A tryptophan flanked by methionine and phenylalanine side chains marked the largely helical site examined on the target, a DUF924 domain-containing protein from Rhodobacterales. A 75-residue minibinder addressed this site mainly through its first and third helices. All structures and binding effects described here came from computation, and none was measured.

Target sequence: MGFLPTDVLDFWFPDTGHQNAPETYAAFWSGHMQGGMDDAIISGFADLTHAAATGLLVHWADTARGRLALIVALDQFSRSLWRNTPAAYAQDIKAARLALEGMANGHFGCLQPWEIMFFYIAIAHCEGPDHLARMHKLDDAVELVI

Starting binder sequence: MSLREKKIRFLRLMNKIINAAVEIRKKYGKRVELSDEELEKVREEAKEVVKEIMEEEGFDLENAEDFIDIMLRMI

Predicted structure:
């Protein structure tokens, strides 16, 4: 009930020096993305992830950071919670739509590079018609931030 | 290197890694759909591609395994 975007963001983007050396986030996520963090997500974020998947947290998308948190929950936490099943991918379209909307409405530009990459990842995960066109559009948007 | 330059270089690196992961996934399929033999081929290709991208973007290869792991998770 009392789920907040910061519950997700403080977990996924801890600032223990990473923001001054962004490449060190790779070691952090490598441990998490490889399933090393799955137990933490299963034990601490299962209810939040289910709420995100069933549409209860859509109001998070009203802000750039809330949108980011929702994308992470739908794209990354779903994969940890439902690993090795088709359910891990069931939220990909929803996450990609949120990322595309955030590019169009200016939320993308409010975020740091290590945050922006999860918009990119969500879009990349959503296969189907026009996938390459969406990737090229995202490449262009990333180059403008650079 | 300034913090701004570090941020830009990191974003450029991750953009290239994600694009490469998409290309590998198109070639082989999603990770969950792969046989053990196919996974080994994907792993070997990912190692070479990530190291090439890291060198291109000016990163030391000492952290290559972390970025290889990230790429493999996106397949």
């Amino acid at each position: 009930m009392g789920f907040l975007p910061t519950d997700v963001l403080d977990f996924w983007f801890p600032d223990t020096g990473h923001q001054n050396a962004p490449e060190t986030y790779a070691a952090f996520w490598s441990g998490h993305m490889q399933g090393g963090m799955d137990d933490a997500i299963i034990s601490g974020f299962a209810d939040l992830t289910h709420a995100a998947a069933t549409g209860l947290l859509v109001h998070w998308a009203d802000t750039a950071r809330g949108r980011l948190a929702l994308i992470v929950a739908l794209d990354q936490f779903s994969r940890s919670l439902w690993r090795n099943t088709p359910a891990a991918y069931a939220q990909d379209i929803k996450a990609a739509r949120l990322a595309l909307e955030g590019m169009a409405n200016g939320h993308f530009g409010c975020l740091q590079p290590w945050e922006i990459m999860f918009f990119y990842i969500a879009i990349a995960h959503c296969e189907g018609p026009d996938h390459l066109a969406r990737m090229h559009k995202l490449d262009d948007a990333v180059e403008l931030v650079i | 290197m300034s913090l701004r330059e570090k941020k830009i270089r990191f974003l450029r690196l991750m953009n290239k890694i994600i694009n490469a992961a998409v290309e590998i996934r198109k070639k082989y399929g999603k990770r969950v759909e792969l046989s053990d033999e196919e996974l080994e081929k994907v792993r070997e290709e990912a190692k070479e591609v990530v190291k090439e991208i890291m060198e291109e973007e000016g990163f030391d290869l000492e952290n290559a395994e972390d970025f290889i792991d990230i790429m493999l998770r996106m397949i």

Each variant was made from, and compared with, the best design up to that point, called the working design.

The first variant carried valine in place of Ile8, arginine in place of Asn15 and tyrosine in place of Arg73. Its interface was predicted to be more stable. In helix 1, Val8 kept the contact with target Ile146, while Arg15 gave up a hydrogen bond to target Tyr120 but still lay against it, reached Asp139 and Val142, and formed a salt bridge with Glu143. In helix 3, Tyr73 stayed against target Met33 and exchanged a hydrogen bond to that residue's backbone for one to target Arg79. It also removed a positive charge near target Arg83. Better charge matching may have helped at both sites, although no change was isolated. All three were carried forward.

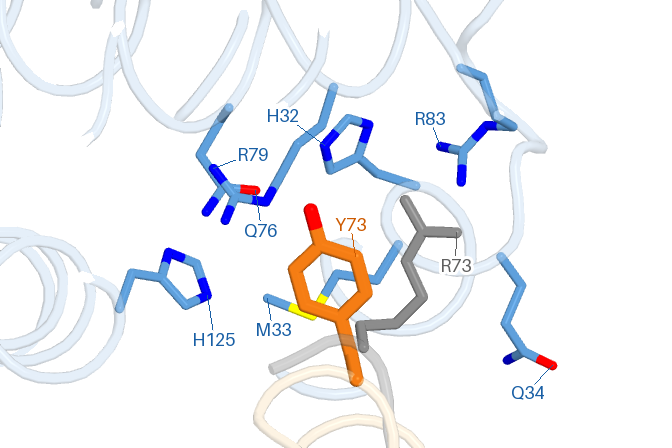
Tyrosine (orange) in place of binder Arg73 (gray), with target residues including Met33, Arg79 and Arg83 in blue. Dashes in these pictures mark polar contacts in a single prediction; some don't hold up in repeat predictions, and the text doesn't count them.

Glutamate in place of Val32 was combined with valine in place of Ile70. The variant was predicted to bind more strongly than the working design. In a binder loop, Val32 had only grazed target Tyr89, whereas the longer, polar glutamate rested against it and formed a hydrogen bond. In helix 3, Val70 kept target Ala26 and met Trp29 instead of Ser30 and Met33. Either the added bond or the altered fit could account for the gain, and both changes were kept.

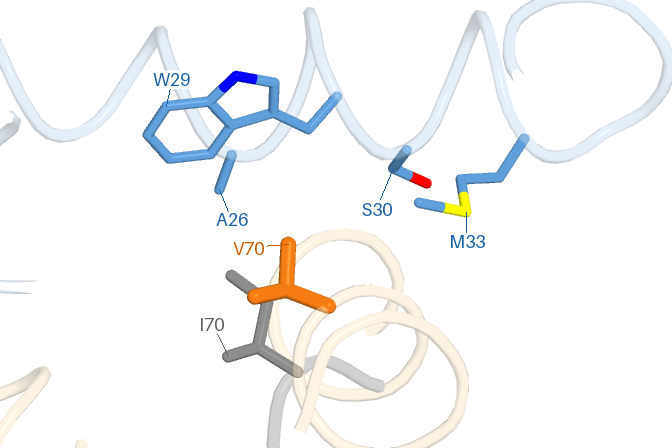
Valine in place of binder Ile70, with target Ala26, Trp29, Ser30 and Met33.

With phenylalanine in place of Met74, predicted affinity worsened greatly. This helix 3 methionine had nestled among target Trp29, Met33, Gln76 and Phe118, with a backbone hydrogen bond to Gln76. The ring lost Met33 but reached target Trp12, Met117 and Ile121. Wider contact thus brought no benefit, perhaps because the pocket suited a flexible chain better than a rigid ring. Methionine was retained.

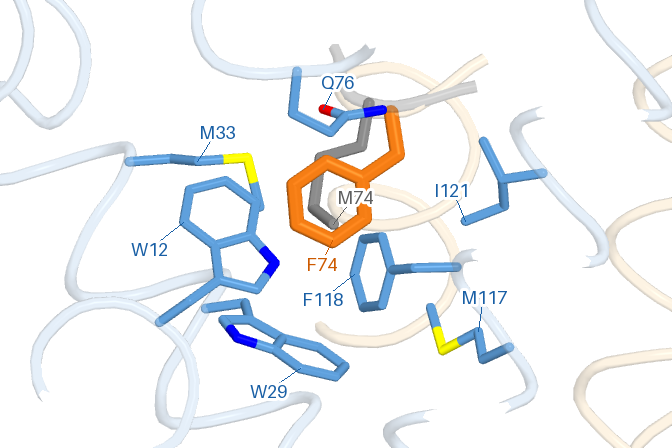
Phenylalanine in place of binder Met74, with target residues including Trp12, Trp29, Met33, Gln76 and Phe118.

Judged against the working design, lysine in place of Arg15 conferred greatly diminished predicted binding. Arginine had by then paired with target Asp139 while lying along Tyr120. Lysine touched both, added target Val142 and paired with Glu143 instead. Since a salt bridge survived, positive charge alone appeared insufficient, and arginine's broad, flat guanidinium group may have fitted this surface better. The change was dropped.

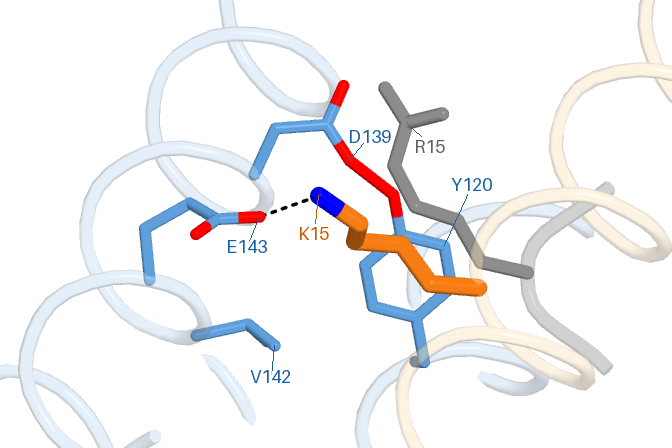
Lysine in place of binder Arg15, with target Tyr120, Asp139, Val142 and Glu143.

Computationally, the binder carrying serine in place of Val22 bound comparably to the working design. The helix 1 valine had rested on target Ala124 and His131, which serine only brushed, suggesting that close nonpolar contact here contributed little. The working design kept valine.

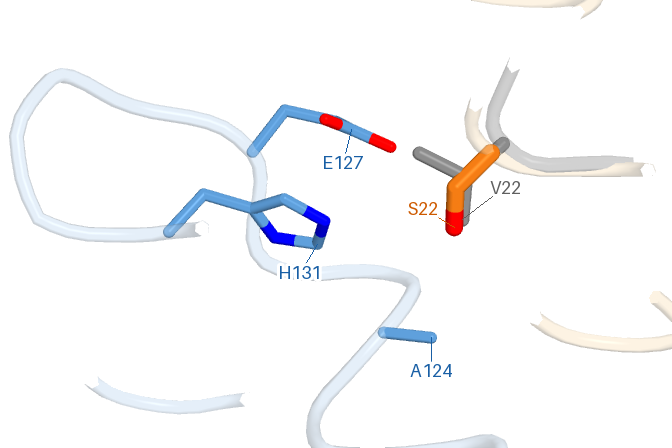
Serine in place of binder Val22, with target Ala124, Glu127 and His131.

Histidine in place of Lys6, histidine in place of Phe10 and arginine in place of Asp69 were introduced together. The interface was predicted to be far less stable. The binder could not be placed reliably, so its new contacts were unknown. Previously, binder Phe10 had lain among target Pro22, Glu23, Trp114 and Met117, binder Asp69 had hydrogen-bonded to target Ser30 and Gln34, and binder Lys6 had made only glancing contact. A more polar ring at position 10 and charge reversal at 69 were both plausible causes. None of the changes was kept.

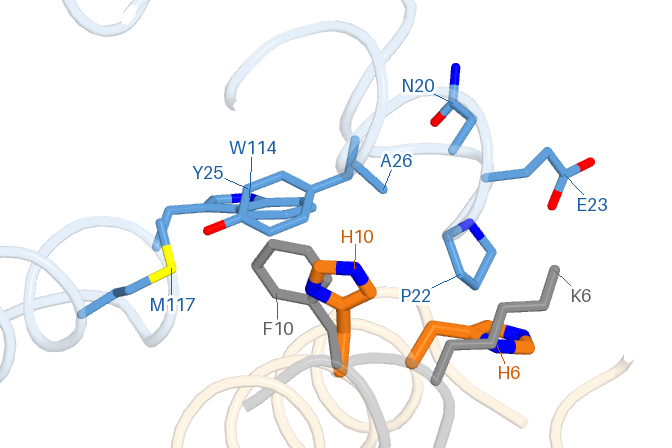
Histidines in place of binder Phe10 and Lys6, with target residues including Asn20, Pro22, Glu23, Trp114 and Met117.

A variant with phenylalanine in place of Met14 and glutamine in place of Glu32 was predicted to bind much less strongly. Phe14, in helix 1, touched target Met117 as methionine had. The uncharged Gln32 remained against target Tyr89 but lost the hydrogen bond. That loss may have contributed, but the two effects could not be separated, and both changes were discarded.

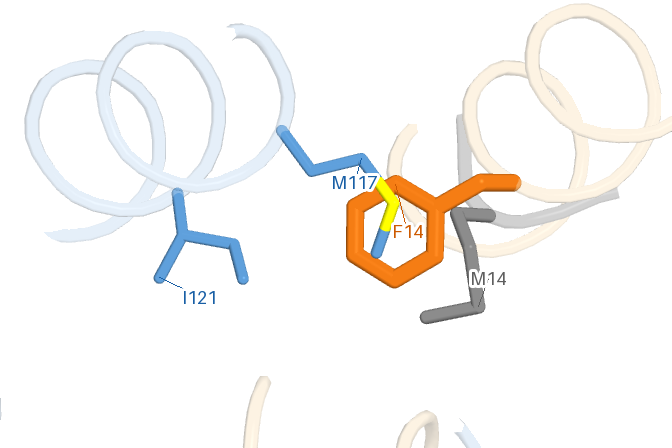
Phenylalanine in place of binder Met14, with target Met117 and Ile121.

For histidine in place of Phe59 together with lysine in place of Met74, computed affinity fell sharply. His59 preserved the binder loop's contact with target Glu23. Lys74, however, left the methionine's pocket for target Gln34, and the binder shifted on the target. The cost of burying a charge among nonpolar side chains offered a likely explanation, though lysine was not tested alone. The variant was set aside.

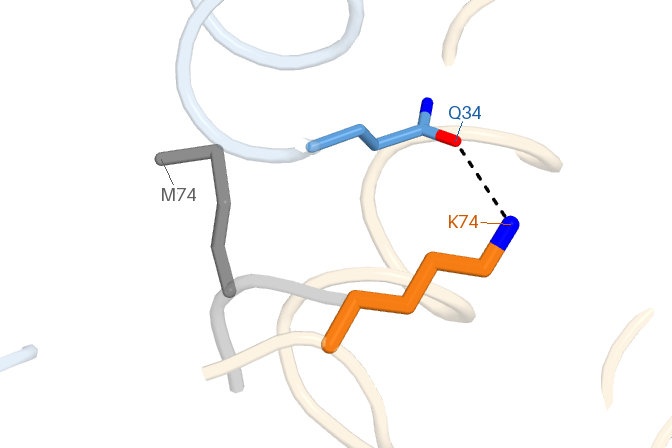
Lysine in place of binder Met74 near target Gln34, with the previous binder superimposed on the new pose.

Relative to the working design, tyrosine in place of Val22 gave much weaker modelled binding. The ring touched target His131 but lost Ala124, and the distant binder Met74 lost its packing against target Gln76. Given that serine had been tolerated, position 22 seemed to be limited by space. Valine stayed.

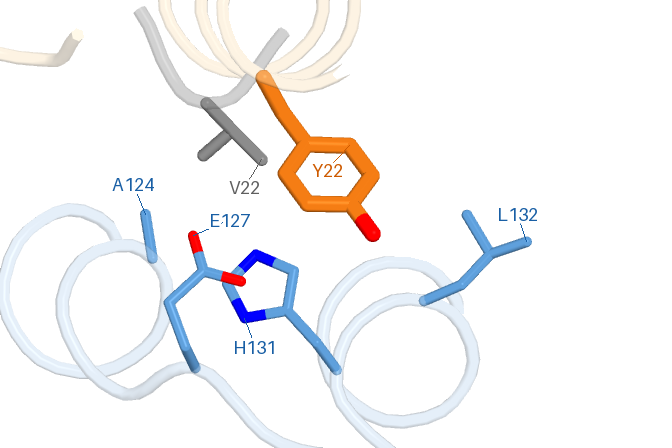
Tyrosine in place of binder Val22, with target Ala124, Glu127, His131 and Leu132.

In the calculations, the binder with glutamate in place of Asp66 compared unfavorably with the working design. Both helix 3 side chains lay against target Ala26, Ala27 and Ser30, but only aspartate hydrogen-bonded to Ser30. The extra methylene probably moved the carboxylate out of position, and the change was not kept.

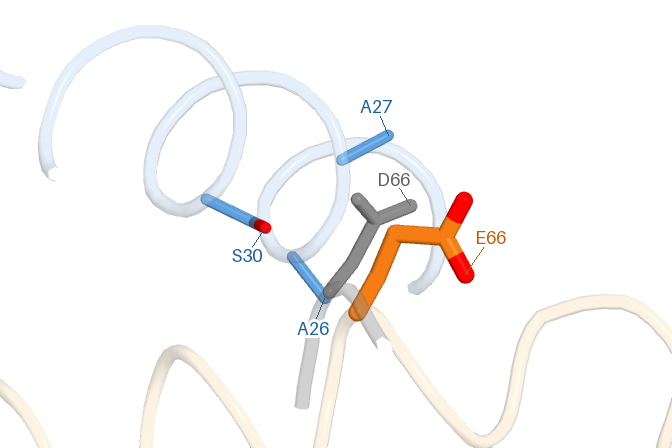
Glutamate in place of binder Asp66, with target Ala26, Ala27 and Ser30.

With leucine in place of Asn19 and tyrosine in place of Met74, the interface was expected to be much less stable. In helix 1, Asn19 had scarcely reached target Met135, whereas leucine settled against it and His136. Tyr74 gained target Trp12 but lost Met33 and Phe118. The result echoed that of phenylalanine at position 74, although a cost from leucine could not be excluded. Neither change was adopted.

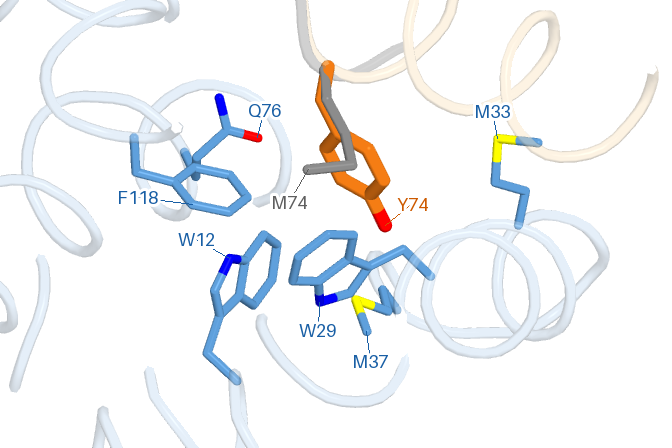
Tyrosine in place of binder Met74, with target residues including Trp12, Trp29, Met33, Gln76 and Phe118.

Another variant combined tryptophan in place of Phe10, tyrosine in place of Arg15 and phenylalanine in place of Val22. It was predicted to bind far less strongly. Trp10 hydrogen-bonded to the backbone of target Pro22 but lost Trp114. Tyr15 bonded to the target backbone at Pro113 and Met117, with no salt bridge. Phe22 exchanged target His131 for His125, and nearby binder Arg25 lost its bond to the backbone of target Ala124. The new hydrogen bonds apparently did not offset these losses along helix 1, and the variant was dropped.

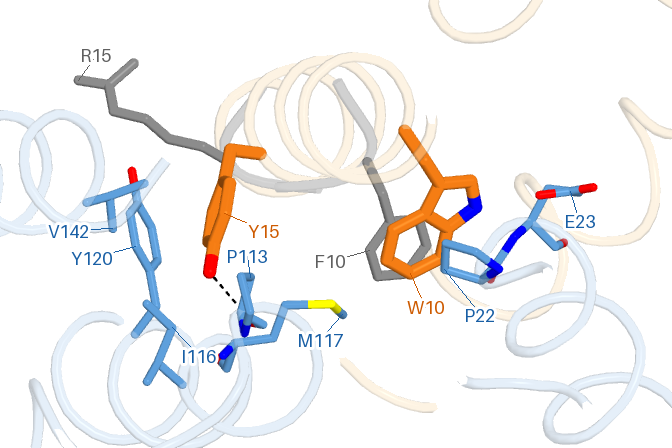
Tryptophan in place of binder Phe10 and tyrosine in place of binder Arg15, with target residues including Pro22, Pro113, Met117 and Tyr120.

Tyrosine in place of Phe10, tryptophan in place of Leu11 and phenylalanine in place of Asn19 were evaluated jointly. Predicted affinity worsened greatly. Tyr10 lost target Trp114 and Met117. Binder Leu11 had spanned target Pro113, Ile116, Met117, Tyr120 and Val142, of which tryptophan kept only Pro113 and Met117. Phe19 found target Leu132, Met135 and His136, but binder Lys7 lost its hydrogen bond to target Gln112. The added bulk may have unseated the start of helix 1. The working design was unchanged.

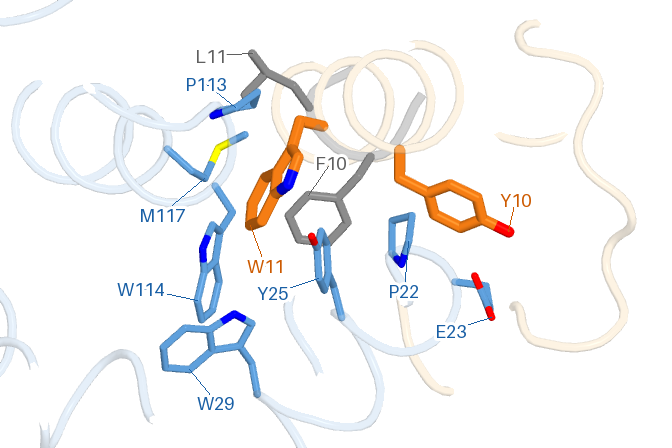
Tryptophan in place of binder Leu11 and tyrosine in place of binder Phe10, with target residues including Pro22, Pro113, Trp114 and Met117.

Judged against the working design, glutamate in place of Asp69 conferred far poorer computed binding. Aspartate had hydrogen-bonded to target Ser30 and Gln34, which glutamate merely skimmed, and binder Met74 also lost its backbone bond to target Gln76. As at position 66, the length of the acid seemed to matter, and aspartate was retained.

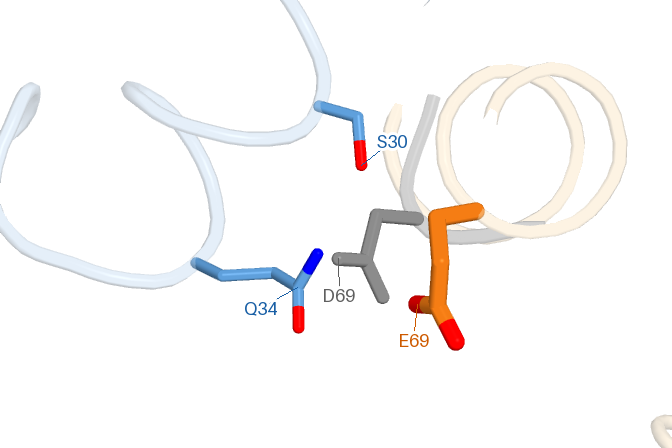
Glutamate in place of binder Asp69, with target Ser30 and Gln34.

Computationally, the binder carrying tryptophan in place of Met14 bound more favorably than the working design. Tryptophan touched only target Met117, as methionine had, but binder Phe10 gained target Tyr25 and Trp29 while leaving Glu23, and binder Lys6 reached target Pro22. The indole may have acted indirectly by seating its neighbors. Bulk at position 14 was therefore unlikely to explain the earlier loss with phenylalanine, which had been accompanied by Gln32. Binder Leu11 lost target Met117 and Tyr120, as in several weaker variants, so those contacts were a poor guide to outcome. Trp14 was carried forward.

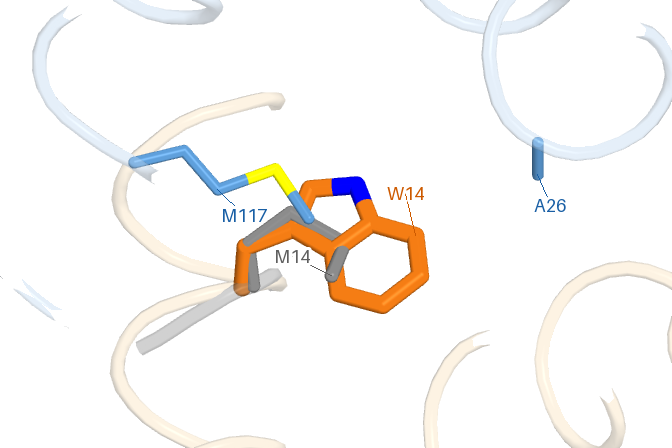
Tryptophan in place of binder Met14, with target Ala26 and Met117.

With leucine in place of Lys7 and tyrosine in place of Asp66, the modelled interface was far less stable. Lys7 had hydrogen-bonded to target Gln112 and lain along Pro113 and Trp114; leucine kept Trp114 but otherwise met Pro22 and Tyr25. Tyr66 covered the same surface as aspartate without bonding to target Ser30. Each change removed a hydrogen bond, so either could have contributed, and neither was kept.

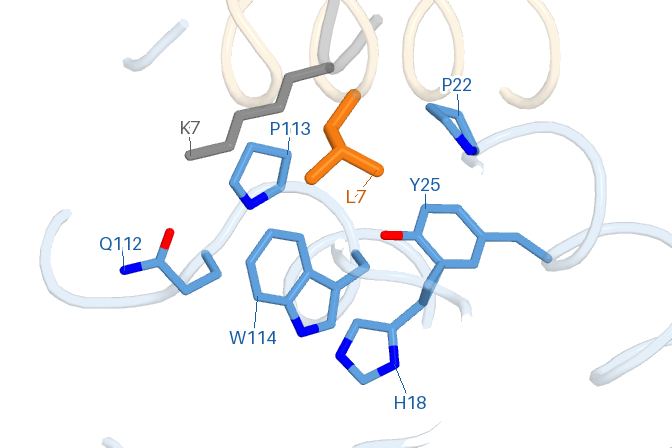
Leucine in place of binder Lys7, with target residues including Pro22, Tyr25, Gln112, Pro113 and Trp114.

The variant with isoleucine in place of Leu3 and tyrosine in place of Phe59 was predicted to bind about as strongly as the working design. Ile3, at the start of helix 1, still touched target Asn20, and Tyr59 still touched target Glu23, consistent with conservative changes at the edge of the interface. They were not carried forward.

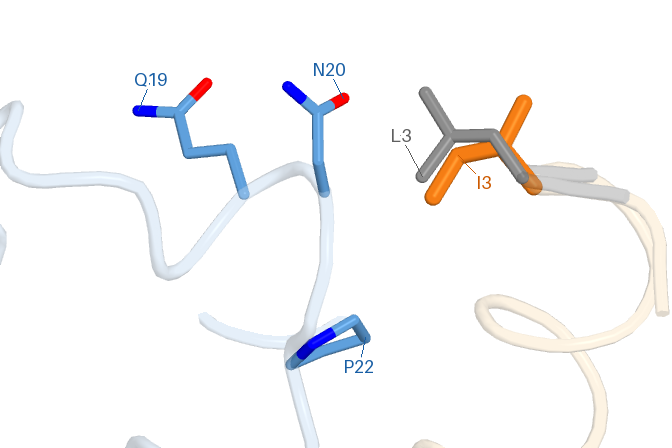
Isoleucine in place of binder Leu3, with target Gln19, Asn20 and Pro22.

The best design overall differed from the start by Val8, Trp14, Arg15, Glu32, Val70 and Tyr73. It was predicted to bind far better than the starting binder, and its interface was modelled with confidence.

Final binder sequence: MSLREKKVRFLRLWRKIINAAVEIRKKYGKREELSDEELEKVREEAKEVVKEIMEEEGFDLENAEDFIDVMLYMI

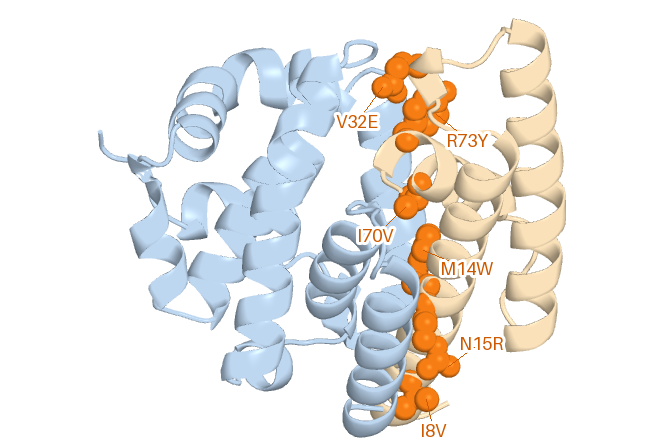
The final complex, with the target in pale blue, the binder in pale orange and side chains differing from the start as orange spheres.

Overall, the predictions favored a closely fitted nonpolar center bordered by polar side chains of particular reach. On binder helix 1, they favored Phe10 against target Trp29, Trp114 and Met117, Leu11 against target Pro113, Ile116 and Val142, and tryptophan at position 14. Around these, binder Lys7 bonded to target Gln112, and arginine was preferred to lysine at position 15, beside target Tyr120 and the acidic Asp139 and Glu143. Binder Ile18 and Arg25 also contacted the target but were never varied. On helix 3, the predictions favored flexible methionine at position 74 and short aspartates at 66 and 69, near target Ser30 and Gln34. Binder Val8, Glu32, Val70 and Tyr73 were supported only in combination, and the Glu32 contact was absent from the final model. Conservative changes at binder positions 3 and 59 were tolerated, as was serine at 22. The predictions argued against aromatic rings at 22 or 74 and longer acids at 66 or 69 and, less certainly because other changes accompanied them, against a charge at 74 and larger or more polar rings at 10 and 11.